# Substitutions in a nanobody designed against PAI 2

The target is protease synthase and sporulation protein PAI 2 from Rhodobacterales.

Target sequence: MHPNPAFRQADTARNIAFARAQGFGLLAVATGGAPLISHIPFLLSEDGTRAEFHLVRSNPIARLMSDPLPARLAVQGPHSYVSPDWYGVEDQVPTWNYVAVHLVGQVRLQPQERMRDLLDRQSAEFEARLAPKPEWRAEKMTPDVLERMMRQIVPCEMQVDEIAGTWKLGQNKPEDVRLRAADPLAAAGQGQEVEVLAGLMREPPA

Starting nanobody, numbered sequentially like the target: QVQLQESGGGLVQPGGSLRLSCAASGTTSRLKVAGWYRQAPGKERELVASIILGVILEYAESVEGRFTISRDNVKNTLYLQMNSLKPEDTAMYYCRDISYNSWGQGTQVTVSS

Computed backbone of the complex, before any changes:
Amino acid sequence: MHPNPAFRQADTARNIAFARAQGFGLLAVATGGAPLISHIPFLLSEDGTRAEFHLVRSNPIARLMSDPLPARLAVQGPHSYVSPDWYGVEDQVPTWNYVAVHLVGQVRLQPQERMRDLLDRQSAEFEARLAPKPEWRAEKMTPDVLERMMRQIVPCEMQVDEIAGTWKLGQNKPEDVRLRAADPLAAAGQGQEVEVLAGLMREPPA
Amino acid sequence: QVQLQESGGGLVQPGGSLRLSCAASGTTSRLKVAGWYRQAPGKERELVASIILGVILEYAESVEGRFTISRDNVKNTLYLQMNSLKPEDTAMYYCRDISYNSWGQGTQVTVSS
Repeated sequence: MHPNPAFRQADTARNIAFARAQGFGLLAVATGGAPLISHIPFLLSEDGTRAEFHLVRSNPIARLMSDPLPARLAVQGPHSYVSPDWYGVEDQVPTWNYVAVHLVGQVRLQPQERMRDLLDRQSAEFEARLAPKPEWRAEKMTPDVLERMMRQIVPCEMQVDEIAGTWKLGQNKPEDVRLRAADPLAAAGQGQEVEVLAGLMREPPA
Repeated sequence: QVQLQESGGGLVQPGGSLRLSCAASGTTSRLKVAGWYRQAPGKERELVASIILGVILEYAESVEGRFTISRDNVKNTLYLQMNSLKPEDTAMYYCRDISYNSWGQGTQVTVSS
């Protein structure tokens, strides 16, 4: 961490931008037993203080949300196993490199009349990423069918109190050692988005 | 397999502007982790600006506030908008798809009074 407090806020901005770019994560809530988890698409506000999503009405998490509920939204990014053989130096151990961001706060139900606006905004966000394909829009659906489907889901909001990021990219190693591992990781990595992870290893964010 | 073609370089007076373009072709490049580098005569190649996942922007201290990196996902093109150019910005500018470790051939920028 940079010792200047102003750069701690810049680290938060990078984590916000990452979470917004991903738009999909693991919503977890504590119980008396094993945590409840749902994998959800979401929208995050530019300042990182509000996340919006929806749940199926029968979802156990939704049933707990009569009052605001403590929750964590874990946003997983690129990740891969890193063989110690890829470093080209002795006395290295196996590890996993990865990027992940956690949003921590409270979730609550939103008024049902906000459901259509949320769906329109979510679909627009993800459809834009499929350019040049023409964007799908809800107007393509039979209105009666759309209305019935919307009644089965509930709009939700997280008030985000904390954002924590992990960018484990081999920054603790000499640059040449890190760079040497990036090529074989890109070629033979055992994770997701390994080419993106290799790029991050070549040029770690400051 | 990934091919990068830079354009937009040239001669410009101090205080002027240029917009560099880098068109990616040849299959799989999405410029998800990509950047602009420059190399002045007698100097080592340095990172000028990078973009991560289309949204996370990084800049060299010497160009912050004057240069803007962006990506057009539809055209699969990386841009560098260069404003308030100074003689010390004179260099060969290279596009790199960092995910695939691929380089363009470069485009010359010369800032001269």

All structures here are computed, and every effect on binding is a prediction drawn from them, not a measurement.

Step 1. The starting nanobody is the first template, the best design so far. R96H replaces a CDR3 arginine that forms a salt bridge with target Glu203 and lies near the like-charged target Arg202. After R96H, the predicted affinity is lower, and the template stays. The variant cannot be placed reliably, but a shorter, mostly neutral histidine probably cannot sustain the salt bridge.

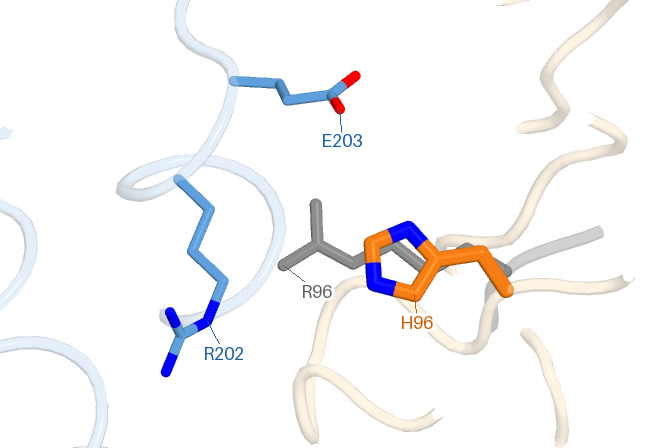
R96H beside target Arg202 and Glu203, with the old side chain gray, the new one orange and target residues blue. In every panel, a dashed line is a polar contact in that particular model; the text follows the consensus of the predictions, so the two can differ.

Step 2. I98Y alters a CDR3 isoleucine that rests against target Gly199, Arg202 and Glu203, with a backbone hydrogen bond to Arg202. The substitution reduces predicted affinity and is dropped. No dependable complex emerges, so a poor fit of the larger ring is only a conjecture.

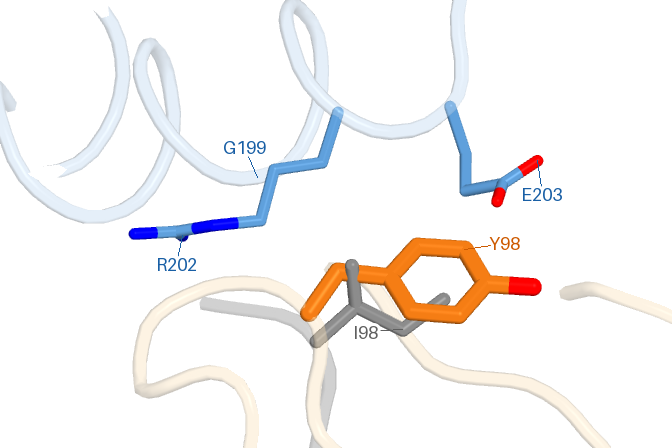
I98Y with target Gly199, Arg202 and Glu203.

Step 3. L53Y changes a CDR2 leucine touching target Phe18 and Val196. In the event of L53Y, affinity will probably increase greatly, and this variant becomes the template. Tyr53 keeps both contacts, reaches target Gln22 and hydrogen-bonds to target Glu193. Its ring seems to suit the hydrophobic patch while its hydroxyl satisfies the polar rim. Neighboring contacts also shift: binder Leu57 gains a backbone hydrogen bond to target Arg14, while binder Ile56 leaves target Ala17 and Phe18.

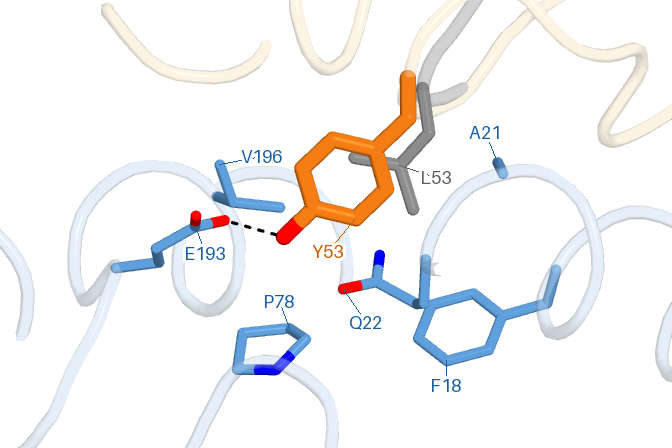
L53Y with target Phe18, Ala21, Gln22, Pro78, Glu193 and Val196.

Step 4. N101Y replaces a CDR3 asparagine lying against target Arg202. After N101Y, the modeled affinity is far lower, and Asn101 stays. The tyrosine hydrogen-bonds to Arg202 and reaches target Asp183, but binder Ile98 loses its packing against Arg202, as does binder Leu47 against target Glu203. The ring may be poorly accommodated despite its added contacts.

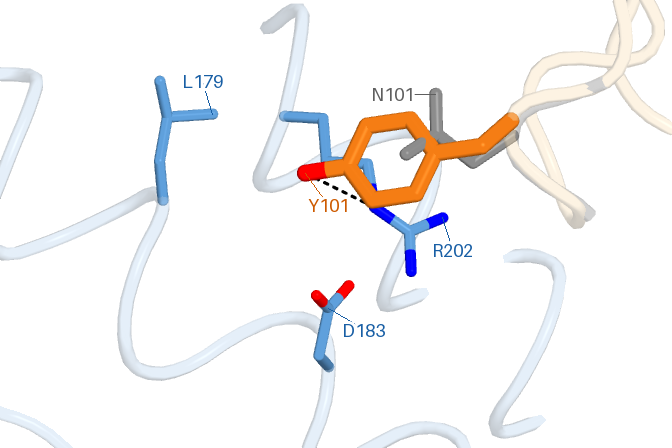
N101Y with target Leu179, Asp183 and Arg202.

Step 5. K32P alters a CDR1 lysine that contacts target Val196. The substitution sharply reduces predicted affinity and is discarded. Proline still touches Val196, but target Glu203 loses its hydrogen bond with binder Tyr37 and its salt bridge with binder Arg96. Besides removing a charge, proline may constrain the backbone enough to shift the nanobody.

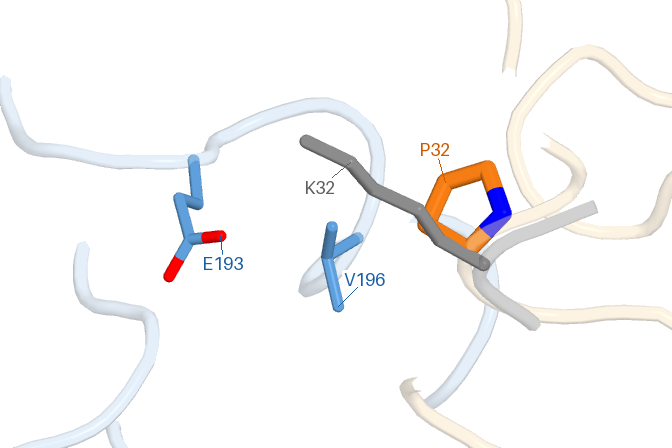
K32P with target Glu193 and Val196.

Step 6. I52T+S99N changes CDR2 Ile52, which contacts target Phe18, Val196 and Leu200, and CDR3 Ser99, which touches target Glu195 and hydrogen-bonds through its backbone to target Arg202. With this pair, affinity will probably decrease greatly, so the template stands. The binding geometry is uncertain. A small, polar threonine plausibly suits the hydrophobic patch poorly, but either substitution could be responsible.

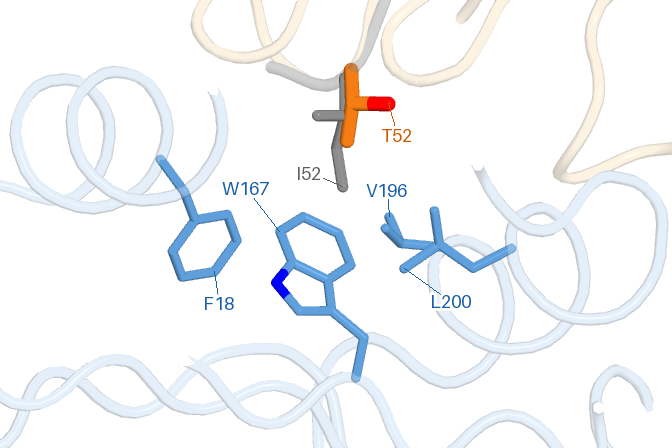
I52T, laid onto the template's pose, with target Phe18, Trp167, Val196 and Leu200.

Step 7. K32Y+Y53V replaces the lysine on target Val196 and the tyrosine spanning target Phe18, Gln22, Glu193 and Val196. After K32Y+Y53V, the computed affinity is much lower, and neither is kept. The model offers no trustworthy arrangement. Valine lacks the reach and hydroxyl of Tyr53, although that loss cannot be separated from the change at 32.

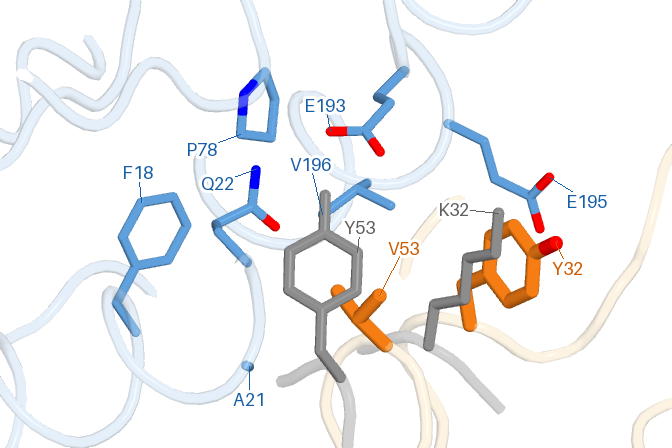
K32Y+Y53V with target Phe18, Ala21, Gln22, Pro78, Glu193, Glu195 and Val196.

Step 8. I52L+S99A alters the isoleucine on target Phe18, Val196 and Leu200 and the serine beside target Glu195 and Arg202. The pair enhances predicted affinity and enters the template. Leu52 trades Val196 for target Trp167, Ala99 preserves the serine's contacts, and binder Tyr53 now touches target Pro78. Better hydrophobic fit or removal of a dispensable hydroxyl could explain the gain.

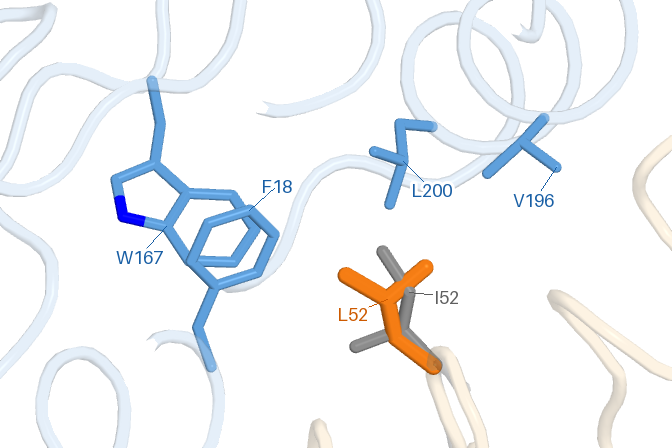
I52L with target Phe18, Trp167, Val196 and Leu200.

Step 9. L52M replaces the leucine contacting target Phe18, Trp167 and Leu200. In the event of L52M, affinity will probably decrease, so leucine remains. Methionine adds target Val196, but binder Tyr53 loses target Phe18 and Gln22, and binder Lys32 moves its salt bridge from target Glu193 to Glu195. The longer side chain appears to unsettle its neighbors.

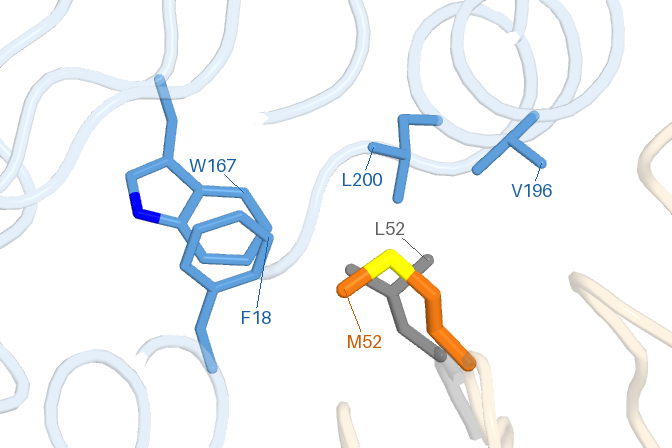
L52M with target Phe18, Trp167, Val196 and Leu200.

Step 10. A99G+N101S shortens the binder residues that rest on target Glu195 and Arg202, respectively. After A99G+N101S, the predicted affinity is lower, and both are dropped. Ser101 still touches Arg202, and Gly99 keeps the backbone hydrogen bond to it but leaves Glu195. Lost packing or a looser loop may contribute, though neither substitution is tested alone.

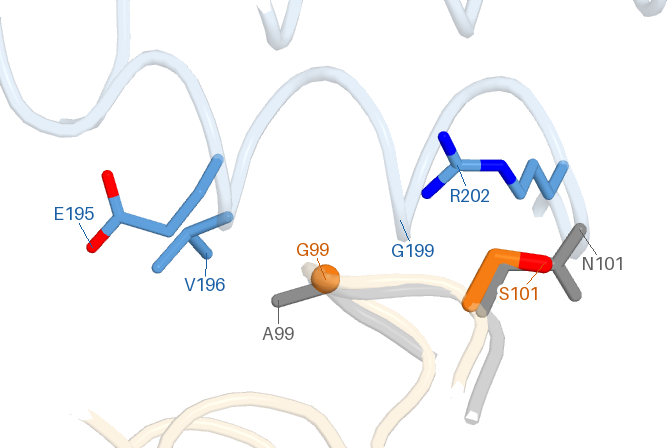
A99G+N101S with target Glu195, Val196, Gly199 and Arg202.

Step 11. I98L+Y100H changes the isoleucine on target Gly199 and Glu203 and the CDR3 tyrosine on target Glu195. The pair enhances modeled affinity and is carried forward. Leu98 retains the isoleucine's contacts, including its backbone hydrogen bond to target Arg202, while His100 hydrogen-bonds to Glu195. A donor beside a carboxylate is a plausible source of the gain, but the leucine may share the credit.

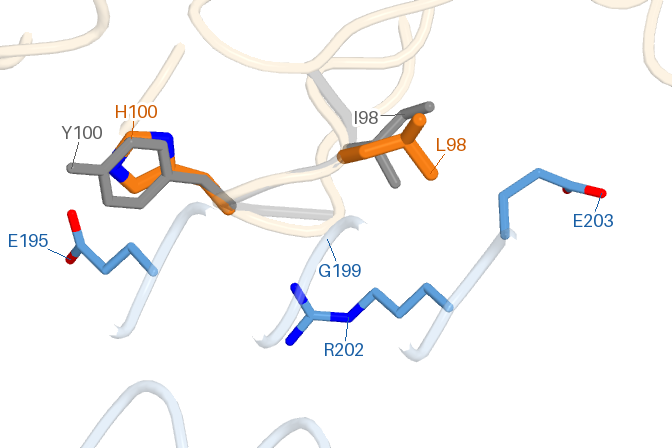
I98L+Y100H with target Glu195, Gly199, Arg202 and Glu203.

Step 12. N101Y again replaces the asparagine on target Arg202, now in the updated template. With N101Y, affinity will probably decrease steeply, and asparagine is retained. Tyrosine touches target Asp183 and Arg202, this time without a hydrogen bond. No contacts are lost elsewhere, so the cause of the penalty remains unexplained.

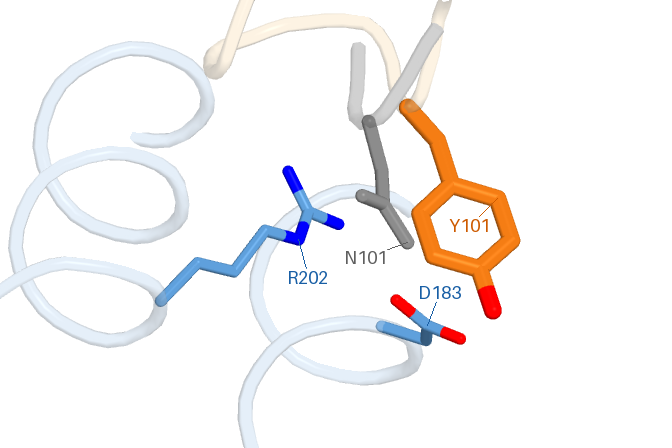
N101Y with target Asp183 and Arg202.

Step 13. E58M+L98E alters a CDR2 glutamate that grazes target Pro204, Pro205 and Ala206, and the leucine on target Gly199 and Glu203. After E58M+L98E, the expected affinity is far lower, and the template is unchanged. Met58 makes only glancing contact, while Glu98 puts a negative charge near Glu203, and binder Leu57 loses its hydrogen bond to target Arg14. Repulsion is a likely cause, though E58M may contribute.

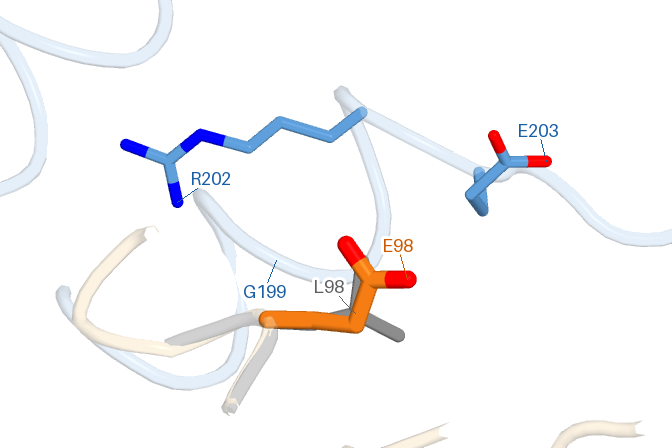
L98E with target Gly199, Arg202 and Glu203.

Step 14. L52I restores isoleucine in place of the leucine on target Phe18, Trp167 and Leu200. The substitution is roughly neutral with respect to predicted affinity, and Leu52 stays. Isoleucine contacts target Val196 and Leu200, so either branched side chain seems adequate. This suggests that S99A supplied the gain in step 8, although the template has since changed.

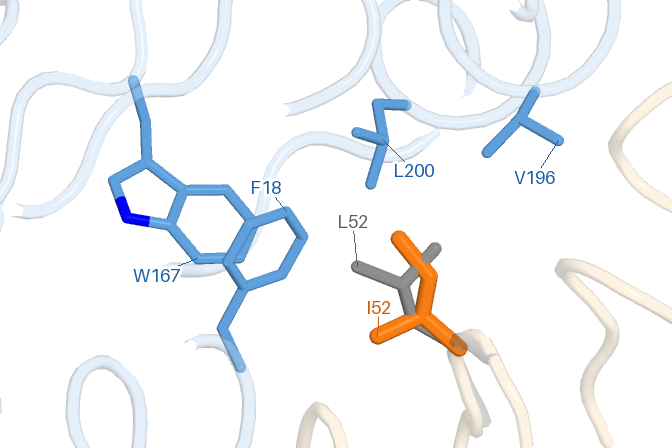
L52I with target Phe18, Trp167, Val196 and Leu200.

Step 15. A99N replaces the alanine that touches target Glu195 and bonds through its backbone to target Arg202. In the event of A99N, affinity will probably decrease greatly, so alanine remains. Asparagine keeps those contacts and adds target Val196, but binder His100 loses its hydrogen bond to Glu195. The larger side chain may crowd that pairing.

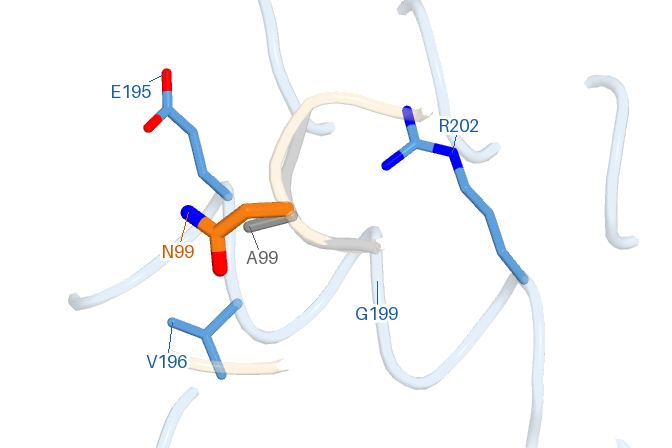
A99N with target Glu195, Val196, Gly199 and Arg202.

Step 16. L98Y+A99N changes the leucine on target Gly199 and Glu203 and the alanine on target Glu195. After L98Y+A99N, the computed affinity is much lower, and both are discarded. Tyr98 maintains the leucine's contacts, but Asn99 only brushes the target, and the hydrogen bond from binder His100 again disappears. Given step 15, A99N could account for the decline by itself.

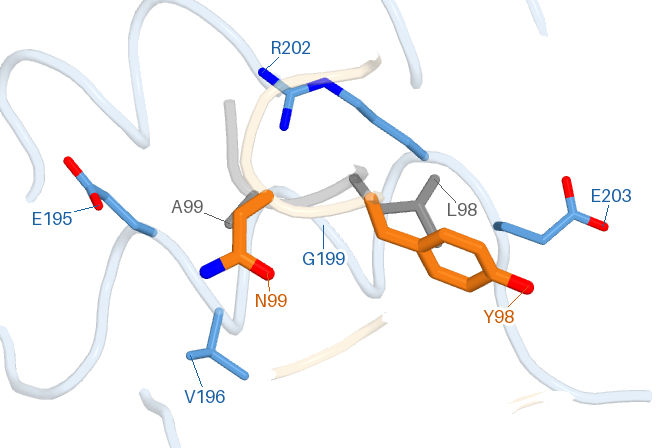
L98Y+A99N with target Glu195, Val196, Gly199, Arg202 and Glu203.

Step 17. L98M+A99D alters the same two binder residues, both of which form backbone hydrogen bonds to target Arg202. The pair strongly reduces predicted affinity and is not kept. Met98 preserves the leucine's contacts, whereas Asp99 loses its backbone bond and binder His100 no longer bonds to target Glu195. An aspartate against that glutamate is the likelier culprit, though it is not tested alone.

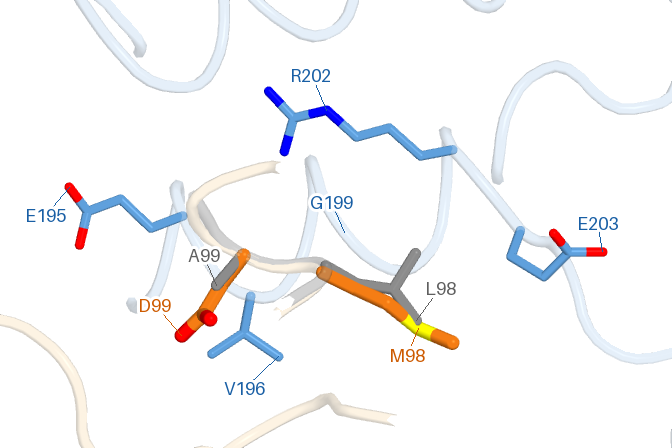
L98M+A99D with target Glu195, Val196, Gly199, Arg202 and Glu203.

Step 18. K32H replaces the lysine that contacts target Val196 and forms a salt bridge with target Glu193. With K32H, affinity will probably decrease, and lysine stays. Histidine only skims Val196 and forms no salt bridge, presumably lacking both the reach and the dependable positive charge.

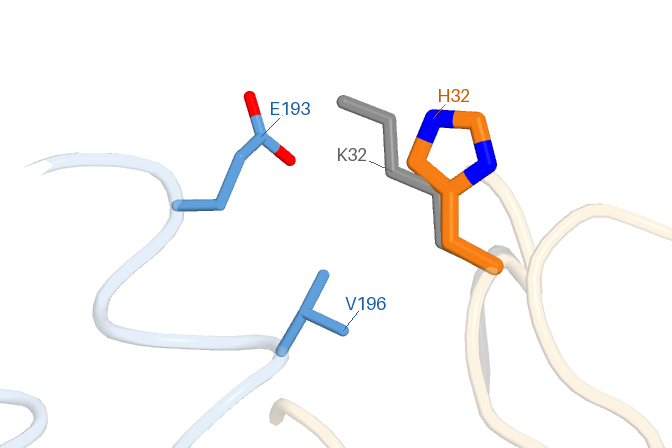
K32H with target Glu193 and Val196.

The best design is the template from step 11, carrying I52L+L53Y+I98L+S99A+Y100H. Its interface is modeled with confidence, and its predicted affinity is far above that of the starting nanobody.

Final sequence: QVQLQESGGGLVQPGGSLRLSCAASGTTSRLKVAGWYRQAPGKERELVASILYGVILEYAESVEGRFTISRDNVKNTLYLQMNSLKPEDTAMYYCRDLAHNSWGQGTQVTVSS

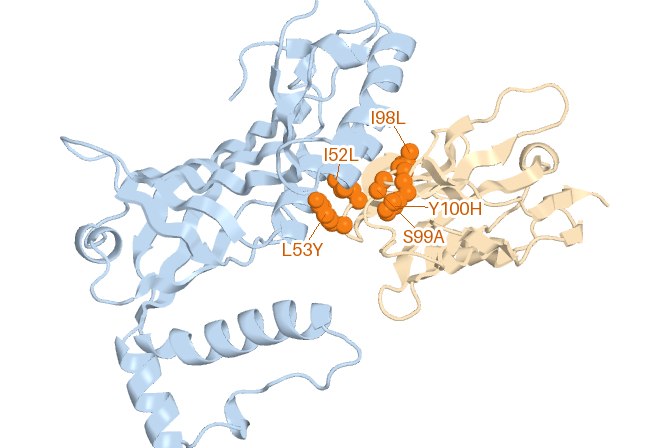
The final complex, with the target pale blue, the binder pale orange and side chains that differ from the start as orange spheres.

The predictions favor a binder that covers the target's hydrophobic patch of Phe18, Trp167, Val196 and Leu200 and pairs with the glutamates nearby. Binder position 52 suits leucine or isoleucine better than methionine. Position 53 favors tyrosine, which joins the packing and hydrogen-bonds to target Glu193. In the favored arrangement, binder Lys32 also pairs with Glu193, binder His100 with target Glu195, and binder Arg96 and Tyr37 with target Glu203.

Along the target helix bearing Gly199 and Arg202, the models favor a branched aliphatic residue at binder position 98 and a small alanine at 99, both with backbone hydrogen bonds to Arg202, and asparagine at 101. They argue against giving up the positive charges at 32 and 96 and against tyrosine at 98 or 101 or asparagine at 99. Acidic residues at 98 and 99 also look unfavorable, although that evidence comes only from paired substitutions. Added contacts are a poor guide when they displace existing packing or hydrogen bonds.